The starting design was an 86-residue helical minibinder, and its target was an ankyrin repeat-containing protein from Malvoideae, or possibly one domain of it. At the outset, the binder had no reliably predicted position on that target. Every structure and outcome described here was computed, and none comes from a binding experiment.

Target sequence: MDERLRTAARAGNVSDVYTLIQRDGNALRCFEEVVFIETPLHVAAEEGCIGFAMEMMNLKPSFARKLNQQGLSPIHIAVKRGHKEMVLRFLEIDKDLARVKGKKGKTPLHFLSKAGNPDGLVDRFLEVCPECIRNVTTTNRTALHIAAERNRLDVSKF

Starting design: SDPKLDRLIAQLKEDSRAFGGDLKVVDELRQLLDEGRRIAREKGYVEDFKEVLRLTIEGLEQMRPAKSKKPYVETAIAILEYLLNQ

Modelled complex:
Amino acid sequence: MDERLRTAARAGNVSDVYTLIQRDGNALRCFEEVVFIETPLHVAAEEGCIGFAMEMMNLKPSFARKLNQQGLSPIHIAVKRGHKEMVLRFLEIDKDLARVKGKKGKTPLHFLSKAGNPDGLVDRFLEVCPECIRNVTTTNRTALHIAAERNRLDVSKF
Amino acid sequence: SDPKLDRLIAQLKEDSRAFGGDLKVVDELRQLLDEGRRIAREKGYVEDFKEVLRLTIEGLEQMRPAKSKKPYVETAIAILEYLLNQ
């Protein structure tokens, strides 16, 4: 990724993205040609920059389904990082993001079951994607399997 | 209100406590089951939800848990079997 795009995404600086597009009309198209690639939307999801993420969704909706080198889409990253409001905004814009499969066939619901459930997030996922409860990983595991068989040893941060 | 489910969840919490497990995991499992069942009824996916319960039971039955965790796995299966027969 162009370091100027990465810096803009980390800072939430939308105007810098538009400046780069003005200088190179294909600045964002190069990401669509590569299967596993970090996009500016992934960086915004990691940092929790909601405003930048929403603008990137408007400019390049296709980035929402791109997988980075770790097999994660932006919504997977937002779930993993606990960015609840960003997750809700993604689902408001495109409910089908609840169905995106990452590496090993993992959906966002699988990540919620492993990482922990902020109040109301499981409810929202199941409201927009009732069938997601039946999704299985490549090892044939449902979100219920993950919830039932894993005792998360998350160390309390506070 | 479901007194039988409540008793099974309480047993699952005791089974988790016995091996030093995290009780929040049990609470999160209960929430997923409750919301999954509610949404399935509201949206017309009850048979799909039952198939998920069957798949989960099959997966848990194939586990080889440590001796200290066997009661937890057995109780989890009992919960899913109870819900499957509702």

Each mutant was made from the working design, meaning the best one so far, and compared with it. An edit was carried forward only if it improved the prediction.

The first mutant had lysine in place of Phe49, in the binder's third helix. With no settled pose, the phenylalanine had no identifiable partners on the target. The mutant was a poorer predicted binder, and its pose was also uncertain. Swapping an aromatic ring for a charged chain may have disturbed the binder's own packing, but there were no dependable contacts to explain the result.

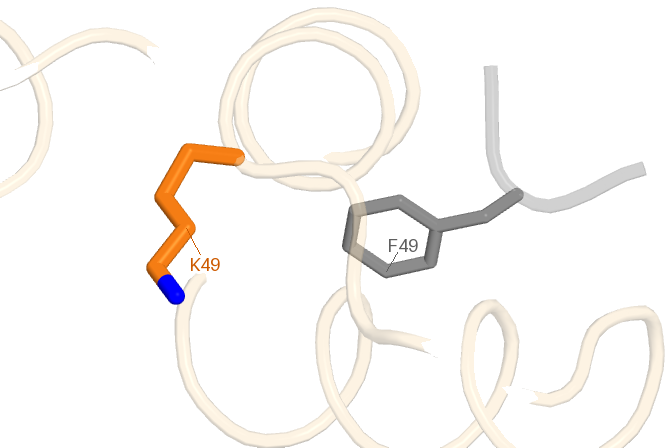
Lysine (orange) in place of Phe49 (gray), with the old binder laid onto the new pose; target residues are blue in close-ups, though none is near enough to be drawn here. In every panel, a dashed line is a polar contact in that particular model; the text follows the consensus of the predictions, so the two can differ.

Next came glutamine in place of Lys43, a second-helix residue whose contacts were likewise unknown. Predicted binding was about the same. The edit removed a positive charge while keeping a long polar side chain, and the binder still had no definite place on the target. Lys43 stayed.

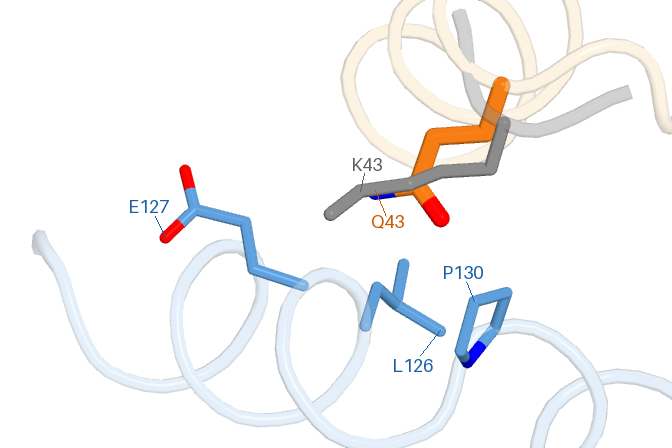
Glutamine in place of the binder's Lys43, shown with target residues Leu126, Glu127 and Pro130.

One turn earlier on that helix, a mutant carried leucine in place of Ile39, which also had no assignable partners. It was neither a better nor a poorer predicted binder. These hydrophobic side chains are the same size and differ in where they branch, and moving the branch left the pose unresolved.

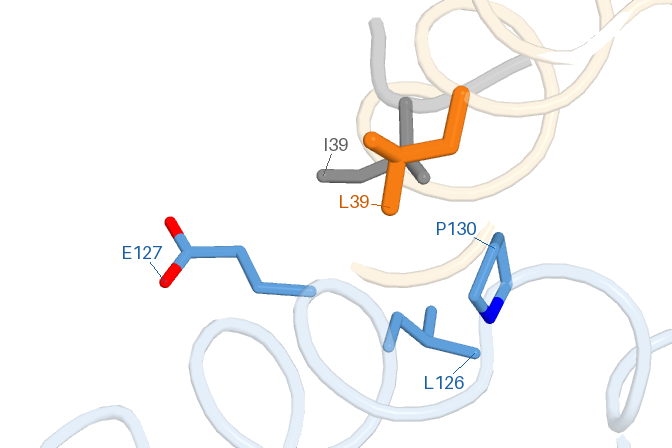
Leucine in place of the binder's Ile39, shown with target residues Leu126, Glu127 and Pro130.

Tryptophan in place of Leu33 changed another second-helix residue whose neighbors on the target were uncertain. The result was a poorer predicted binder, again without a trustworthy pose. Tryptophan's rigid double ring needs much more room than leucine does, so crowding is a plausible cause, although no contacts confirmed it.

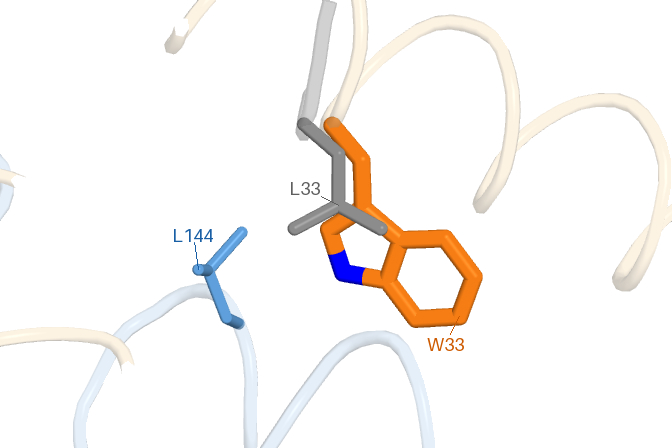
Tryptophan in place of the binder's Leu33, shown with target residue Leu144.

In the loop between the first two helices, leucine was tried in place of Asp22. What the aspartate touched could not be established. This mutant was a poorer predicted binder, and its placement remained unclear. Aspartate often steadies a turn by hydrogen bonding to nearby backbone, which leucine's side chain cannot do, so the loop may have lost some support.

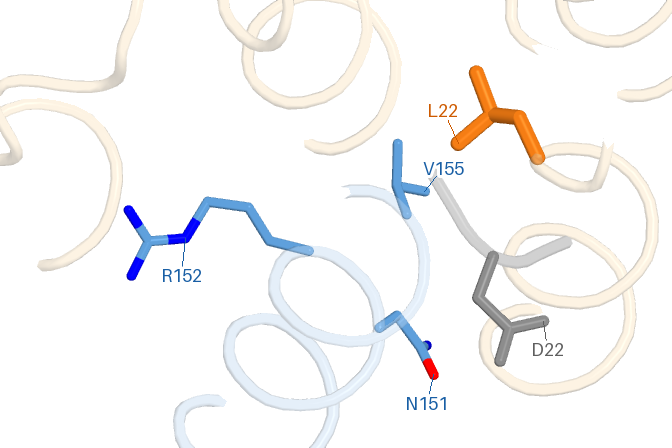
Leucine in place of the binder's Asp22, shown with target residues Asn151, Arg152 and Val155.

Back in the second helix, lysine went in place of Leu32, which had no dependable contacts in the starting design. The edit made for a poorer predicted binder. No clear pose emerged to explain why, but a charge would be costly if this position needed to be buried.

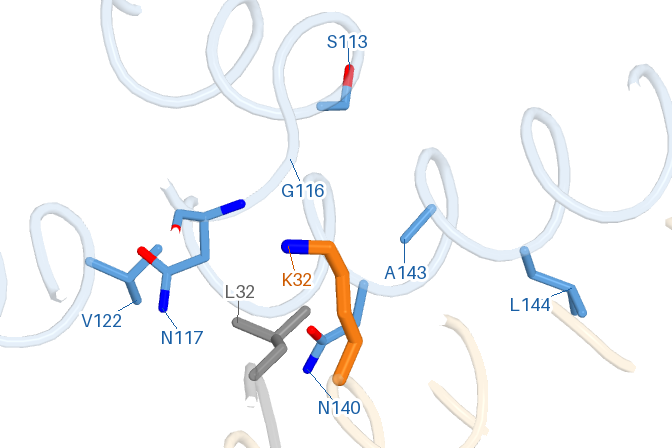
Lysine in place of the binder's Leu32, shown with target residues including Ser113, Val122, Ala143 and Leu144.

Another second-helix mutant had tyrosine in place of Arg38, whose partners were also undefined. It was about as good a predicted binder as the working design. Trading the charge for an aromatic ring did not settle the pose, and the starting sequence remained the working design.

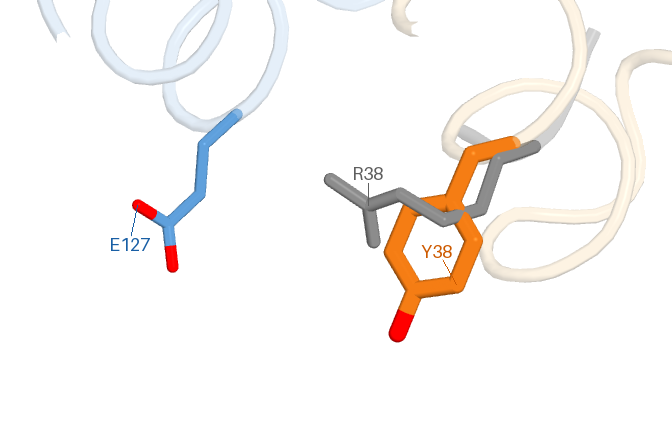
Tyrosine in place of the binder's Arg38, shown with target residue Glu127.

Valine in place of Pro65 altered the loop between the third and fourth helices, where the proline had no known target contacts. This mutant was a better predicted binder, and it became the working design. The binder now took a definite pose, with Val65 just grazing the target's Leu153 and Val155. Such light contact hardly explains the gain. Proline restricts the backbone and lacks an amide hydrogen, so replacing it may have let the loop adopt a more suitable shape.

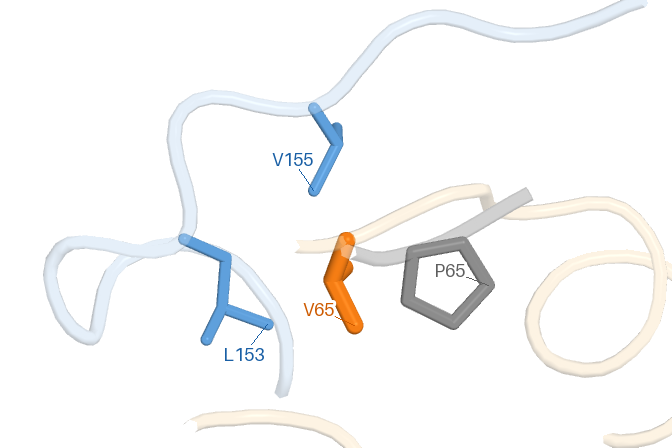
Valine in place of the binder's Pro65, shown with target residues Leu153 and Val155.

The next edit was leucine in place of Tyr45, which sat at the start of the third helix and rested against the target's Pro130. Predicted binding hardly moved, and the tyrosine was retained. Leucine only brushed Pro130, but elsewhere the binder's Phe19 met the target's Asn151, its Glu35 met Val122, and its Lys43 formed a salt bridge with Glu127. Those additions may have offset the looser fit of the smaller side chain.

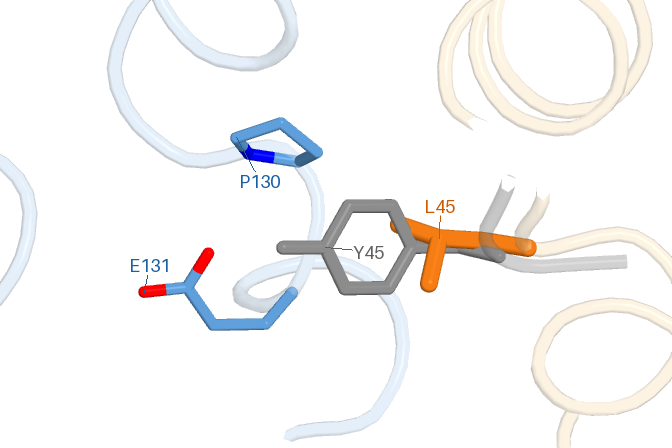
Leucine in place of the binder's Tyr45, shown with target residues Pro130 and Glu131.

Tyrosine was then put in place of Arg64. This loop residue lay against the target's Phe158, and its backbone formed a hydrogen bond with the backbone of the target's Ser156. The mutant was a comparable predicted binder and was not kept. Tyrosine gave up those interactions and only skimmed the target's Asp154 and Lys157, which suggests that the arginine's contacts contributed little.

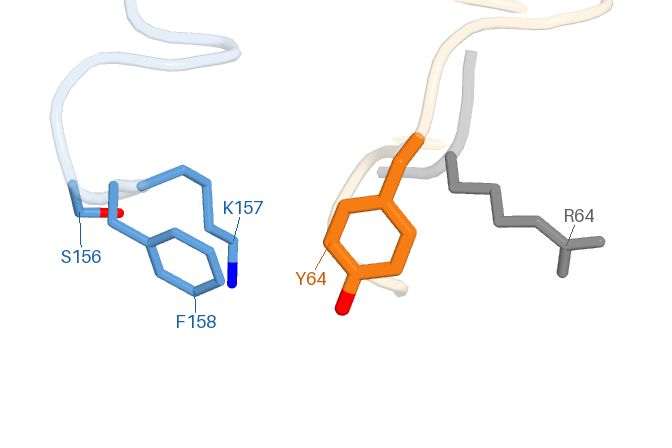
Tyrosine in place of the binder's Arg64, shown with target residues Ser156, Lys157 and Phe158.

In the third helix, arginine went in place of Val52, which nestled against the target's Ile133, Arg134, Thr142 and Leu144. This was a far poorer predicted binder, and the edit was dropped. The binder could no longer be placed with any confidence. A long, charged side chain probably could not fit where the helix ran so close to the target, and the target's Arg134 may have repelled it as well.

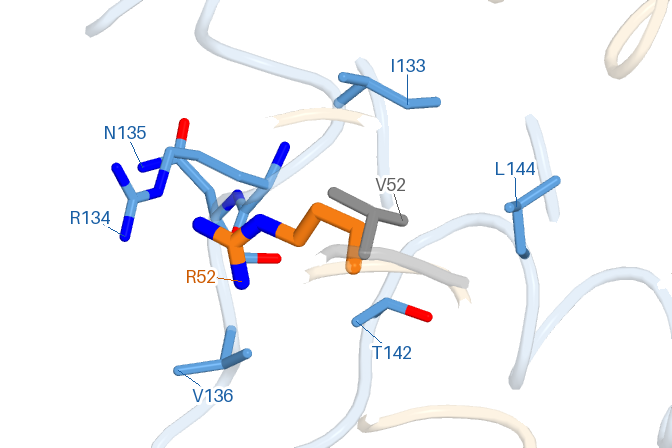
Arginine in place of the binder's Val52, with the mutant laid onto the earlier pose beside target residues including Ile133, Arg134, Thr142 and Leu144.

Next door, glutamine was tried in place of Glu51, which made no consistent contact with the target. The mutant was an essentially equal predicted binder, so Glu51 stayed. Glutamine found no steady partner either. The binder's Phe19 and Leu60 picked up contacts with the target's Asn151 and His145, respectively, without a clear benefit. The charge at position 51 seemed to matter little in this design.

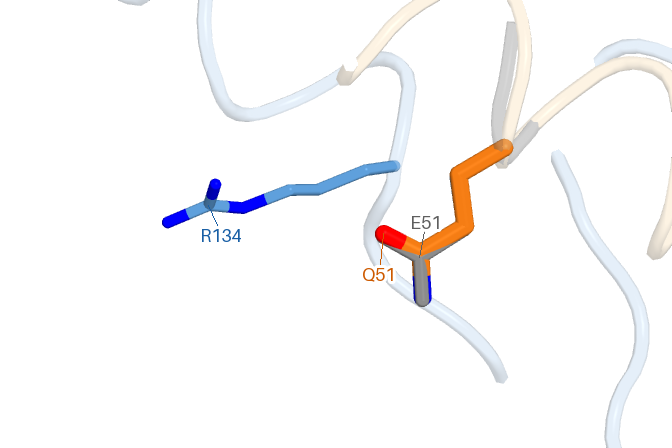
Glutamine in place of the binder's Glu51, shown with target residue Arg134.

Phenylalanine in place of Leu29 changed a second-helix residue that leaned on the target's Ala148. The mutant was a far better predicted binder, and Phe29 joined Val65 in the working design. The ring kept the contact with Ala148 and extended to Leu144 and Ala147 on the same target helix. Alanines leave a shallow hydrophobic surface, which a broad ring probably covered more fully than leucine had.

The rest of the interface shifted too. The binder's Phe19 and Glu35 came against the target's Asn151 and Val122, respectively, and its Gln31 hydrogen bonded to Asn117. Meanwhile, its Val52 lost touch with the target's Leu144, and its Arg64 with Phe158.

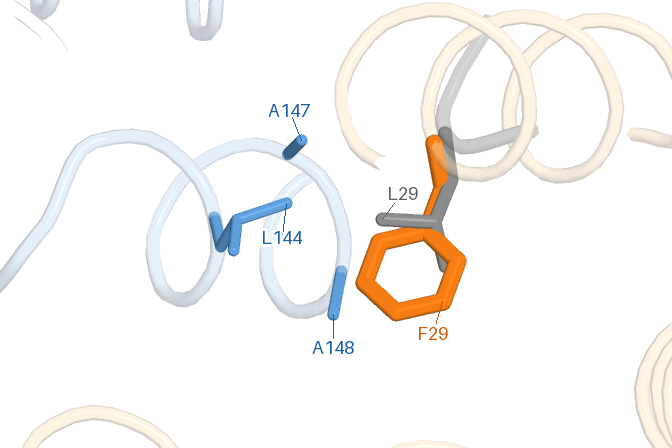
Phenylalanine in place of the binder's Leu29, shown with target residues Leu144, Ala147 and Ala148.

A turn farther along, isoleucine went in place of Leu32, which now lay against the target's Ile133, Ala143 and Leu144. That gave a poorer predicted binder, and leucine was retained. Isoleucine still touched Leu144 but exchanged Ile133 and Ala143 for the target's Ser113 and Val122. It branches closer to the backbone, which may have kept it from filling the same hollow. Since lysine had also fared worse here, the position appeared to favor both leucine's hydrophobic character and its shape.

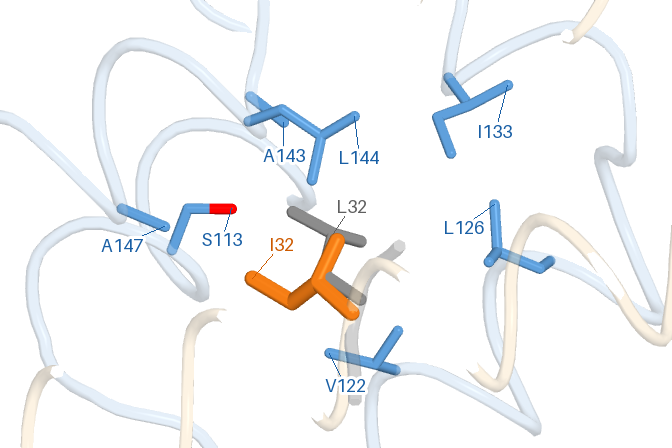
Isoleucine in place of the binder's Leu32, shown with target residues including Ser113, Val122, Ile133, Ala143 and Leu144.

Alanine in place of Gly59 added a methyl group to the third helix, where the glycine made glancing contact with the target's Arg141 and His145. The mutant was a much poorer predicted binder and was set aside. Alanine pressed more fully against those same residues. Although it usually stabilizes a helix relative to glycine, here its methyl may have acted as a wedge, holding the binder off the target.

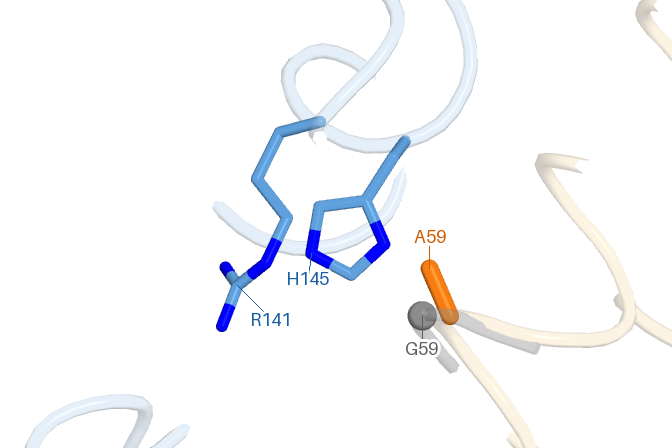
Alanine in place of the binder's Gly59, shown with target residues Arg141 and His145.

Another third-helix mutant had alanine in place of Val52, which by then touched the target's Ile133 and Arg134. It was a far better predicted binder and became the working design. Alanine kept those partners, and the differences appeared elsewhere. The binder's Ile39 gained the target's Asp123 and left Pro130, its Lys43 reached Glu127, and its Tyr45 reached Glu131. The binder's Gln31 lost its hydrogen bond to Asn117, and its Glu35 parted from Val122.

The likely reason is that a smaller side chain let the helices settle more comfortably onto the target. That reading also fits the large predicted loss with arginine at this position.

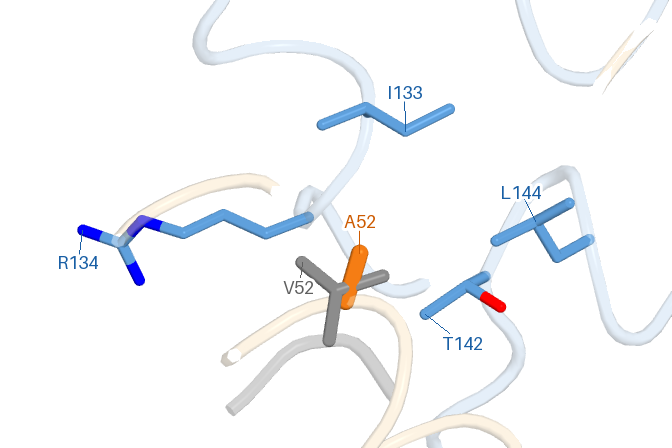
Alanine in place of the binder's Val52, shown with target residues Ile133, Arg134, Thr142 and Leu144.

Arginine was tried in place of Ile39, in the second helix, where the isoleucine lay against the target's Asp123, Leu126 and Glu127. Predicted binding was little changed, and the edit was not carried forward. Arginine stayed against Leu126 and Glu127 and formed a salt bridge with Asp123. The binder's Arg38 also paired with Asp123, and its Tyr72 hydrogen bonded to the target's Asn151. Charged groups must shed water to pair up, and that cost may have canceled the benefit.

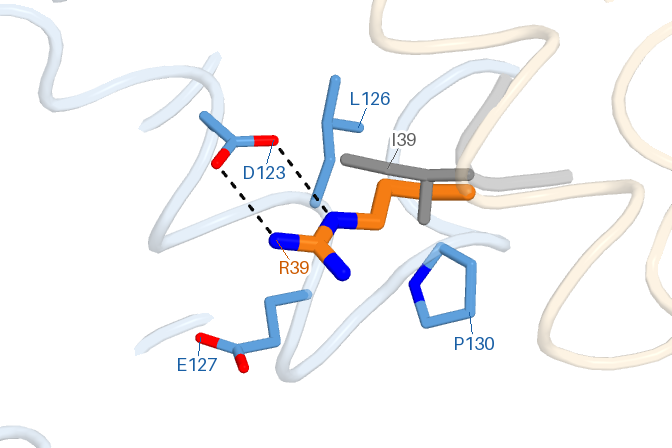
Arginine in place of the binder's Ile39, shown with target residues Asp123, Leu126, Glu127 and Pro130.

The best design overall combined valine in place of Pro65, phenylalanine in place of Leu29 and alanine in place of Val52. It was a far better predicted binder than the starting design, with a confidently modeled interface.

Final design: SDPKLDRLIAQLKEDSRAFGGDLKVVDEFRQLLDEGRRIAREKGYVEDFKEALRLTIEGLEQMRVAKSKKPYVETAIAILEYLLNQ

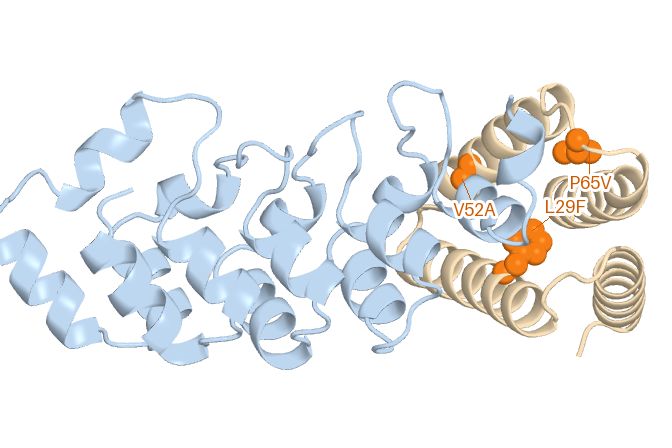
The whole final complex, with the target in pale blue, the binder in pale orange and the side chains that differ from the start as orange spheres.

Against this target, the predictions favored hydrophobic cover for the target helix bearing Ala143, Leu144, Ala147 and Ala148. The binder's second helix supplied it through an aromatic ring at position 29 and leucines at 32 and 33. On the third helix, they favored small residues where the proteins came close: alanine at 52, against the target's Ile133 and Arg134, and glycine at 59. Nearby, the binder's Leu55, Thr56 and Leu60 continued the packing toward the target's Thr142 and His145. Valine was preferred to proline at loop position 65, perhaps for its backbone, since it was not among the final interface contacts.

Polar interactions bordered this center in the final model. The binder's Glu28 and Asp48 formed salt bridges with the target's Arg150 and Arg134, respectively, while its Ser16 and the backbone of its Asp22 hydrogen bonded to the target's Asn151. No mutant isolated the value of those bonds. The edits tried at binder positions 38, 39, 43, 45, 51 and 64 made little predicted difference, even when they added salt bridges.

The predictions argued most strongly against arginine at binder position 52 and even a methyl group at 59. They also disfavored isoleucine at 32 and, in designs with no reliable pose, lysine at 32 or 49, tryptophan at 33 and leucine at 22. What they favored was a side chain sized to its site, broad over the target's alanines and small where the third helix ran close to the surface.